# Substitutions in a minibinder against a DUF4145 domain-containing protein

The target, a DUF4145 domain-containing protein from Betaproteobacteria: MSEQPTATMEDLLKALEESDDERRAARAERNVWLSLHKPSVSVFMGRTESLQVLREAREVFVDGHFVASLLMAVSFIEHTLVEELQLLGHTKGSPTLGQAIAIAQDKKVFPADWLERAKTLSLRRNPFAHLKEGWHQHALATRVRDERRHPVSIMESDAKDAIDLMYNFFVATLRPMPN

The starting 70-residue binder: MTEEEREFYKEKIKELLEQIQELKESGSDSEEVLEEIERLERKIYDILVELMDQPPSFLEELFELIEKYE

Co-folded model of the target and the binder:
């Protein structure tokens, strides 16, 4: 008995099968929700890394990894925003997301409500990406207190908001062709 | 989670709420008192976040407990 392995391949495969069964309905529901965001990508614009981030944001959302999905969606928005500002000549450097949002607001590059939503999501993402303070306004515990919502529901809602906005920026920056 | 563990968390949150209530009833609004209230309040909600894997009904019970002290 003392020489029994801690786990076998067969034990692990069985556990994974049971996990898949338990998760199937929720994963299907999330896929139905994602199907509402349906731009067919027909134009390649030299955005290989950004497109991979967009794809992975969807995949981790389906799996219920809402913080990862939020982080990836916000990263896509940041890349898209910075690239658009550079293309339009409004910046030559690599601004932070907050700086890029401020420049875009000043230059009216995207709808104002999109930029406010990006700012909100950036603030909500920060406690997960940069654990800098213990008393953060947007920390998950603070959100639970203020919103009186289950922590998982808060994270899922933020991920949905981020994915929806990600698709707004994606569609708005699809280039049919250069002139 | 066992029923004993559920009662442990309820009692812990209740103790924090009672400490907050005593500080509020002290009548002091010094910076030190306000900071202590916030520290205790944060502990309560850190517990709720820690328990996110528990059934939603249990967290609803904890929200209701908190409401009794508001």
């Amino acid at each position: 008995m003392s020489e029994q392995p801690t786990a076998t391949m067969e034990d692990l495969l069985k556990a994974l099968e049971e996990s898949d069964d338990e998760r199937r309905a929720a994963r299907a529901e999330r896929n139905v929700w994602l199907s509402l965001h349906k731009p067919s990508v027909s134009v390649f614009m030299g955005r290989t890394e950004s497109l991979q981030v967009l794809r992975e944001a969807r995949e981790v959302f389906v799996d219920g990894h809402f913080v990862a999905s939020l982080l990836m969606a916000v990263s896509f928005i940041e890349h898209t925003l910075v690239e658009e500002l550079q293309l339009l000549g409004h910046t030559k450097g690599s601004p932070t997301l907050g700086q890029a949002i401020a420049i875009a607001q000043d230059k009216k590059v995207f709808p104002a409500d999109w930029l406010e939503r990006a700012k909100t999501l950036s603030l909500r993402r920060n406690p997960f990406a940069h654990l800098k303070e213990g008393w953060h306004q947007h920390a998950l515990a603070t959100r639970v207190r203020d919103e009186r919502r289950h922590p998982v529901s808060i994270m899922e809602s933020d991920a949905k908001d981020a994915i929806d906005l990600m698709y707004n920026f994606f569609v708005a920056t699809l280039r049919p062709m250069p002139n | 989670m066992t029923e004993e563990e559920r009662e442990f968390y309820k009692e812990k949150i209740k103790e924090l709420l009672e400490q907050i209530q005593e500080l509020k009833e002290s009548g002091s609004d010094s910076e030190e008192v306000l900071e202590e209230i916030e520290r205790l309040e944060r502990k309560i909600y850190d517990i709720l976040v820690e328990l996110m894997d528990q059934p939603p009904s249990f967290l609803e019970e904890l929200f209701e407990l908190i409401e009794k002290y508001e």

The site comprises target residues L140, A141, V144, R145, P151, V152, S153 and M155 in helices, and W135 and R148 to H150 in loops. The binder meets it with helix 2, helix 3 and the loop between them. All structures and binding effects are computed, and none has been checked by experiment. Each mutant is made from, and compared with, the incumbent, the best design so far.

## Y45F

Following Y45F, the target is predicted to be bound about as well as by the incumbent. Binder Y45, in helix 2, packs against target A141, V144 and R145. Phenylalanine keeps these contacts, suggesting that the hydroxyl is dispensable. Binder E67 loses its salt bridge to target R148 at no evident cost. The starting design remains the incumbent.

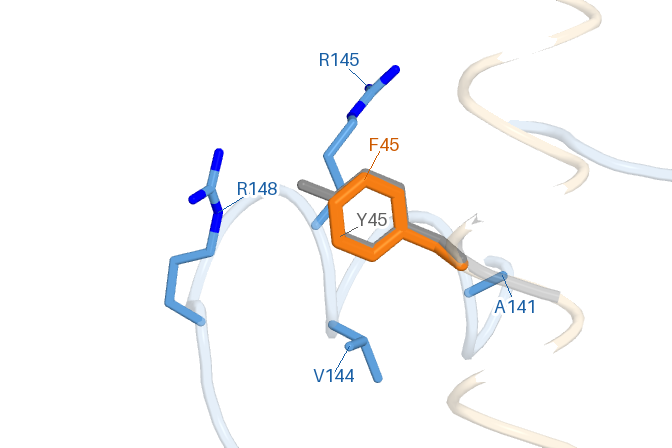
Y45F beside target A141, V144, R145 and R148, with the old side chain gray, the new one orange and target residues blue. Throughout, dashed lines are the polar contacts of just the one model drawn; the text counts only contacts that most of the models share.

## E41Y and Y45F

E41Y with Y45F may render the binder far less potent, as modeled. Binder E41, in helix 2, forms a salt bridge with target R145 that tyrosine cannot make, and the mutant has no reliable pose. Because Y45F alone is neutral, E41Y is the likely cause, through lost charge or added bulk.

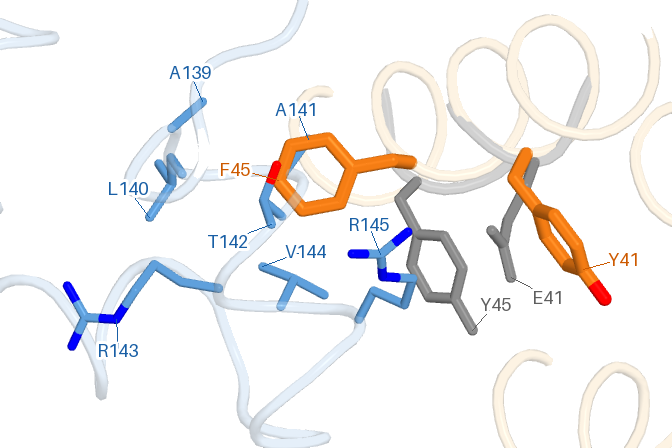
E41Y and Y45F laid onto the earlier pose, near target A139 to R145.

## F63W and E67W

A first look at F63W with E67W suggests a loss of predicted binding. In helix 3, binder W63 covers target V144, R148 and R149 as F63 does, while W67 touches R148 without a salt bridge. Y45F tolerates losing that bridge, so the larger rings may fit poorly, although neither is tested alone.

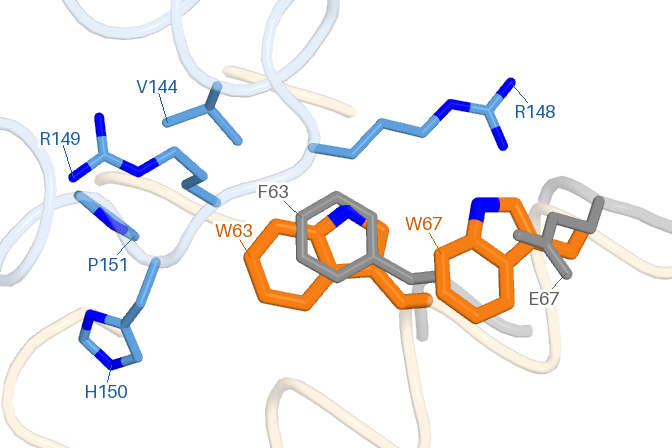
F63W and E67W beside target V144 and R148 to P151.

## R42L and Y45D

In this binder, R42L with Y45D sharply reduces predicted binding. Binder R42, in helix 2, rests on target G134 and W135 and hydrogen-bonds to the G134 backbone. Leucine's side chain cannot make that bond, and aspartate replaces the ring at 45 with a charge. No dependable pose emerges.

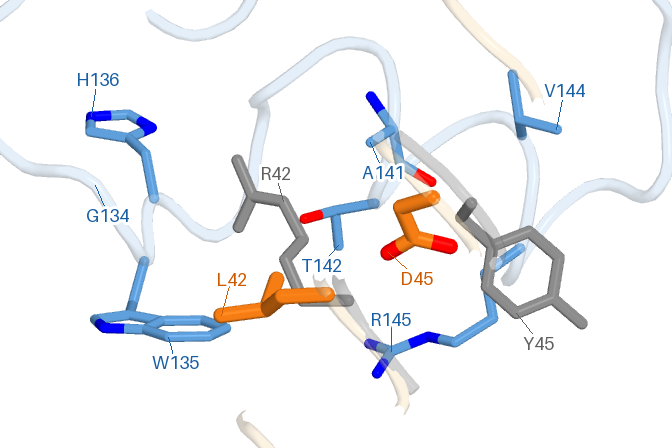
R42L and Y45D laid onto the earlier pose, near target G134 to H136, A141, T142, V144 and R145.

## Y45D

Y45D alone is computed to be unfavorable for binding. Binder D45 gains a hydrogen bond to target T142 and a salt bridge with R145, but leaves V144. The pose shifts: binder L48 moves from V144 to R145, and V49 loses L140 and A141. The new polar bonds apparently do not repay the disturbed nonpolar packing. The loss is smaller than with R42L added, suggesting that R42 also contributes.

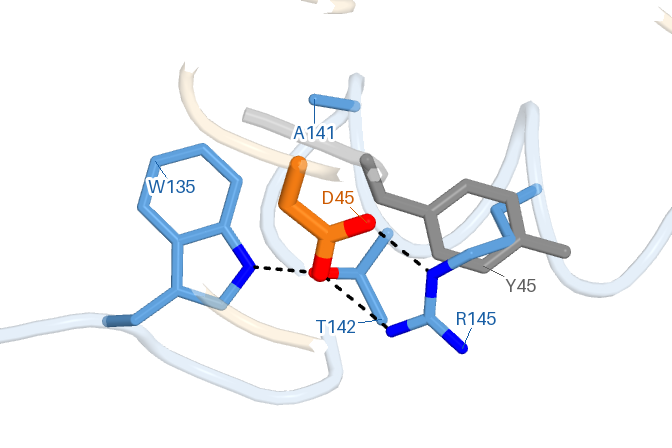
Y45D with the old binder laid onto the new pose, near target W135, A141, T142 and R145.

## Y45F and E67R

The Y45F/E67R mutant brings no predicted gain or loss and is not adopted. Binder F45 preserves the ring's contacts, R67 only grazes target R148, and P56 settles against H150. Tolerance of a charge reversal suggests that the E67 salt bridge matters little.

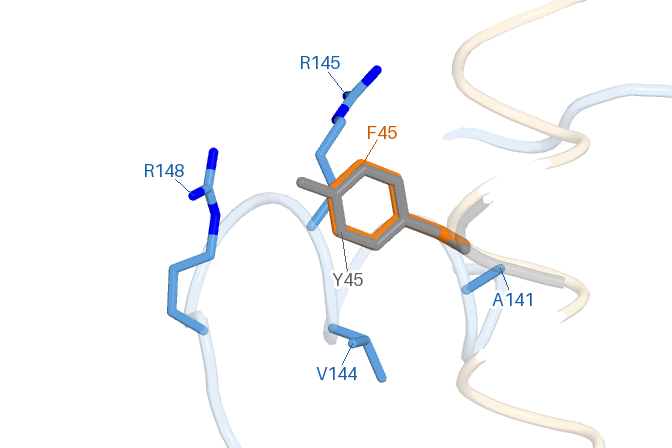
Y45F beside target A141, V144, R145 and R148.

## Y45A and E60D

Following Y45A and E60D, the target is expected to be bound less well than by the incumbent. Binder A45 still meets target A141, V144 and R145, while D60, in helix 3, loses E60's marginal contact with R148. Binder E38 replaces E41 in pairing with R145, F63 trades V144 for H150, and M52 loses V152. Removing the ring plausibly loosens the packing, though E60D may contribute.

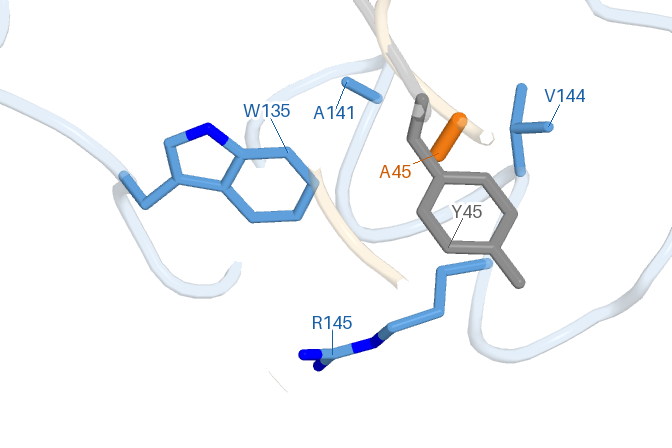
Y45A beside target W135, A141, V144 and R145.

## Y45M

Y45M may render the binder far less potent, according to the model. No credible pose replaces the packing of binder Y45 on target A141, V144 and R145. Methionine is nonpolar but flexible, so the position seems to need the shape of a flat ring. The contacts do not explain why it fares worse than aspartate.

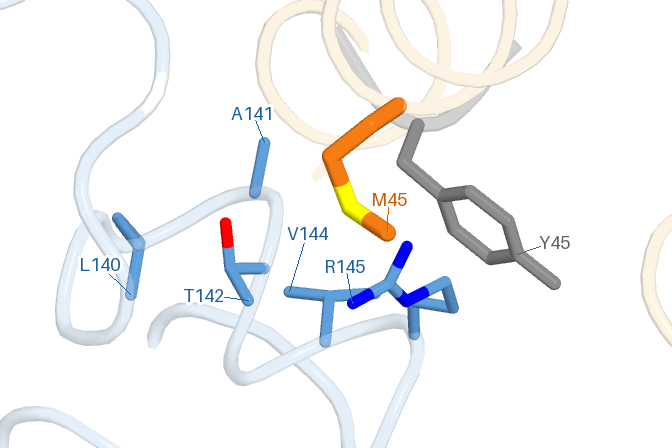
Y45M laid onto the earlier pose, near target L140, A141, T142, V144 and R145.

## R39W

On inspection, R39W seems neutral for predicted binding. Neither arginine nor tryptophan at this helix 2 position touches the target consistently, so the added ring presumably has nothing to pack against. The incumbent stands.

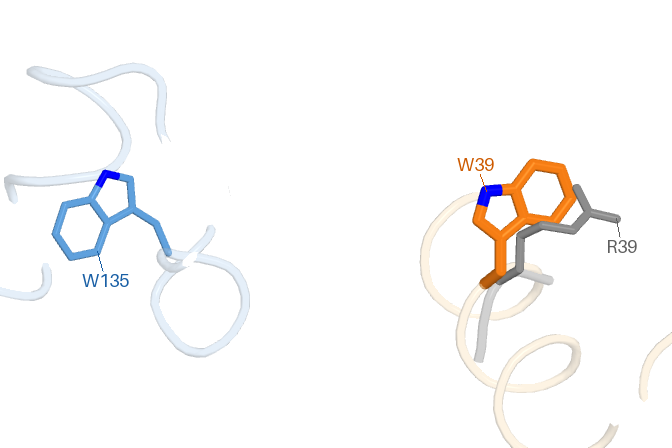
R39W with target W135.

## Y45F and E64A

In this binder, Y45F with E64A leaves predicted binding essentially unaltered. Binder F45 packs as before, and A64, in helix 3, gives up only a glancing contact with target R148. The E67 salt bridge again disappears without apparent penalty, and the incumbent is retained.

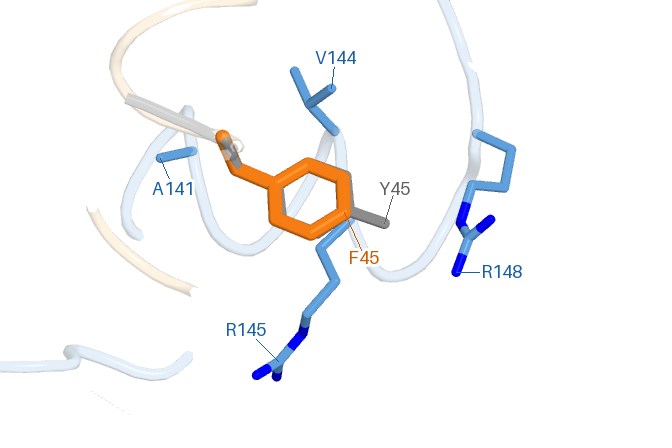
Y45F beside target A141, V144, R145 and R148.

## L48E and F63H

L48E with F63H is computed to be strongly unfavorable, and no reliable pose results. Binder L48, in helix 2, and F63 both cover target V144. A carboxylate and a polar ring probably suit this nonpolar side chain poorly, but their effects cannot be separated.

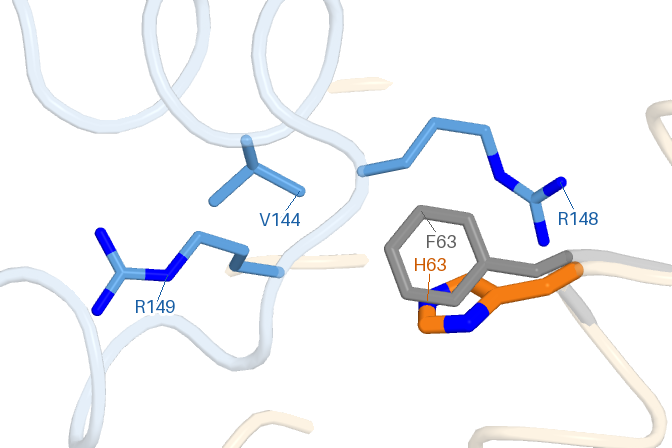
F63H laid onto the earlier pose, near target V144, R148 and R149.

## Y45W and V49W

The Y45W/V49W mutant is dropped, with far weaker predicted binding. Binder V49, in helix 2, fits against target L140 and A141, one turn from Y45. Two tryptophans may overcrowd this surface, although the model gives no trustworthy pose to confirm it.

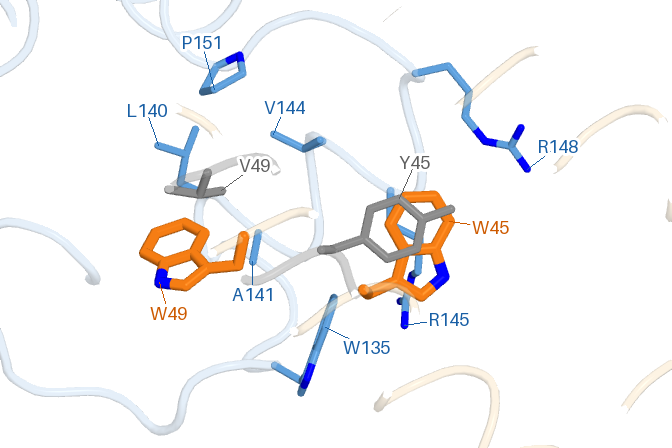
Y45W and V49W with target W135, L140, A141, V144, R145, R148 and P151.

## L59R and F63V

Following L59R and F63V, the target is predicted to be bound far less well, and the pose is uncertain. Binder L59, in helix 3, lies on target H150 and P151. Arginine brings positive charge toward an arginine-rich loop, while valine offers less surface than F63 to V144, R148 and R149. Either could account for the loss.

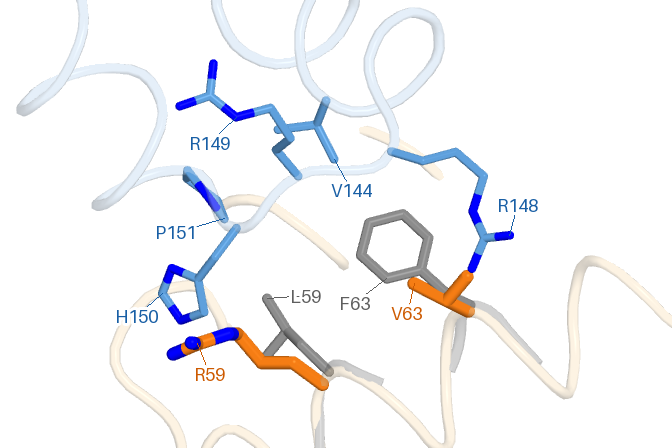
L59R and F63V laid onto the earlier pose, near target V144 and R148 to P151.

## P56E

P56E may render the binder more potent, as modeled, and this mutant becomes the incumbent. Binder P56, in helix 3, only brushes target H150, whereas glutamate packs against it. Binder Y45 also gains contact with target W135. The longer, polar side chain plausibly suits the histidine better, and its charge may complement the basic loop.

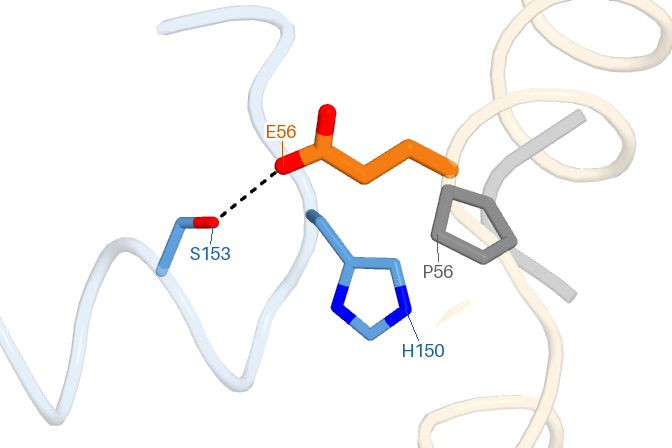
P56E beside target H150 and S153.

## E38W and L48V

A first look at E38W with L48V, on the P56E background, suggests a large loss of predicted binding. In helix 2, binder E38 packs on target W135 and L48 on V144, but both replacements make only faint contact. The E41–R145 salt bridge and Y45–A141 contact are lost, although binder L59 gains P151. Valine may be too short to reach V144 properly, but E38W could share the responsibility.

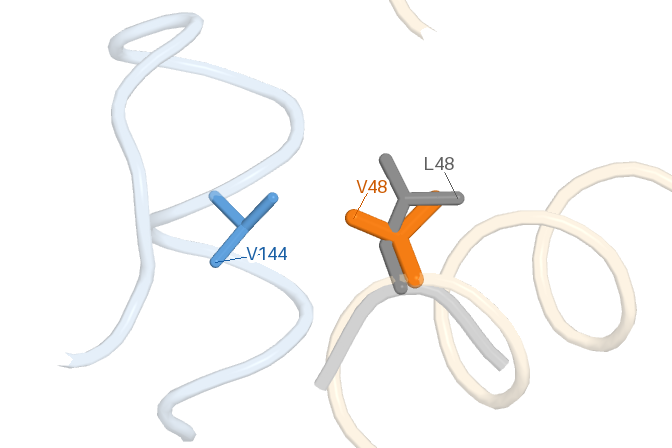
L48V beside target V144.

## Y45F and L59F

In this binder, Y45F with L59F boosts predicted binding, and both are carried forward. Binder F59 covers target H150 and P151, where the incumbent's L59 reaches only H150. F45 keeps A141, V144 and R145 but loses W135. Target R148 exchanges its salt bridges with binder E60 and E67 for one with E70. Y45F is neutral on the starting design, so the broader ring at 59 is the likelier source of the gain, though it is not tested alone.

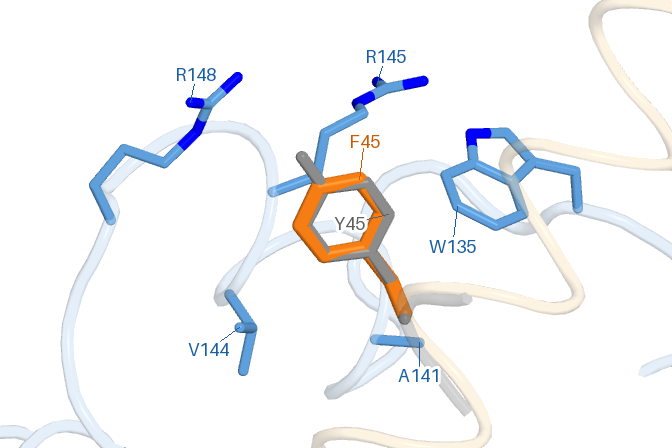
Y45F beside target W135, A141, V144, R145 and R148.

## Final design

The best design overall carries Y45F, P56E and L59F: MTEEEREFYKEKIKELLEQIQELKESGSDSEEVLEEIERLERKIFDILVELMDQPESFFEELFELIEKYE

It is predicted to bind far better than the starting design, and its interface is modeled with confidence. Binder E56 now also hydrogen-bonds to target S153, and the backbones of M52 and Q54 bond to H150.

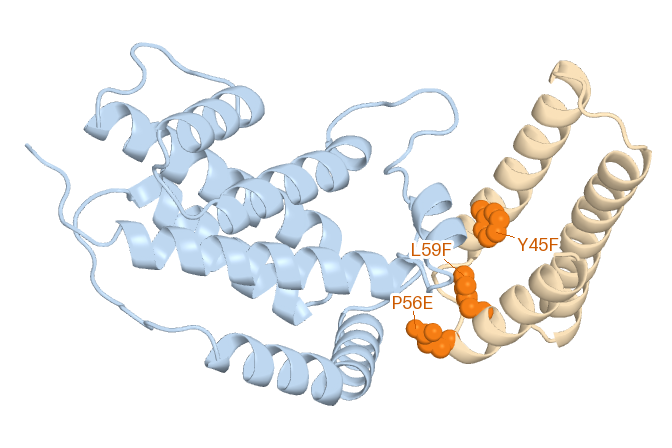
The final complex, with the target pale blue, the binder pale orange and side chains that differ from the start as orange spheres.

## What the target wants

The predictions favor a closely fitted nonpolar center. Binder position 45 prefers phenylalanine or tyrosine against target A141, V144 and R145. Binder L48 and F63 cover V144, V49 meets L140 and A141, and M52 lies on P151, V152 and M155. Changes at 48, 49 and 63 all fare worse, though only in pairs, and M52 is never varied.

Around target H150, the predictions favor glutamate at binder position 56 and probably phenylalanine at 59. Binder E41 and R42 appear worth keeping, whereas position 39 and the acids at 64 and 67 tolerate the changes tried. They disfavor replacing the ring at 45 with a small, charged or flexible side chain, crowding the center with tryptophans, and trading nonpolar packing for polar bonds.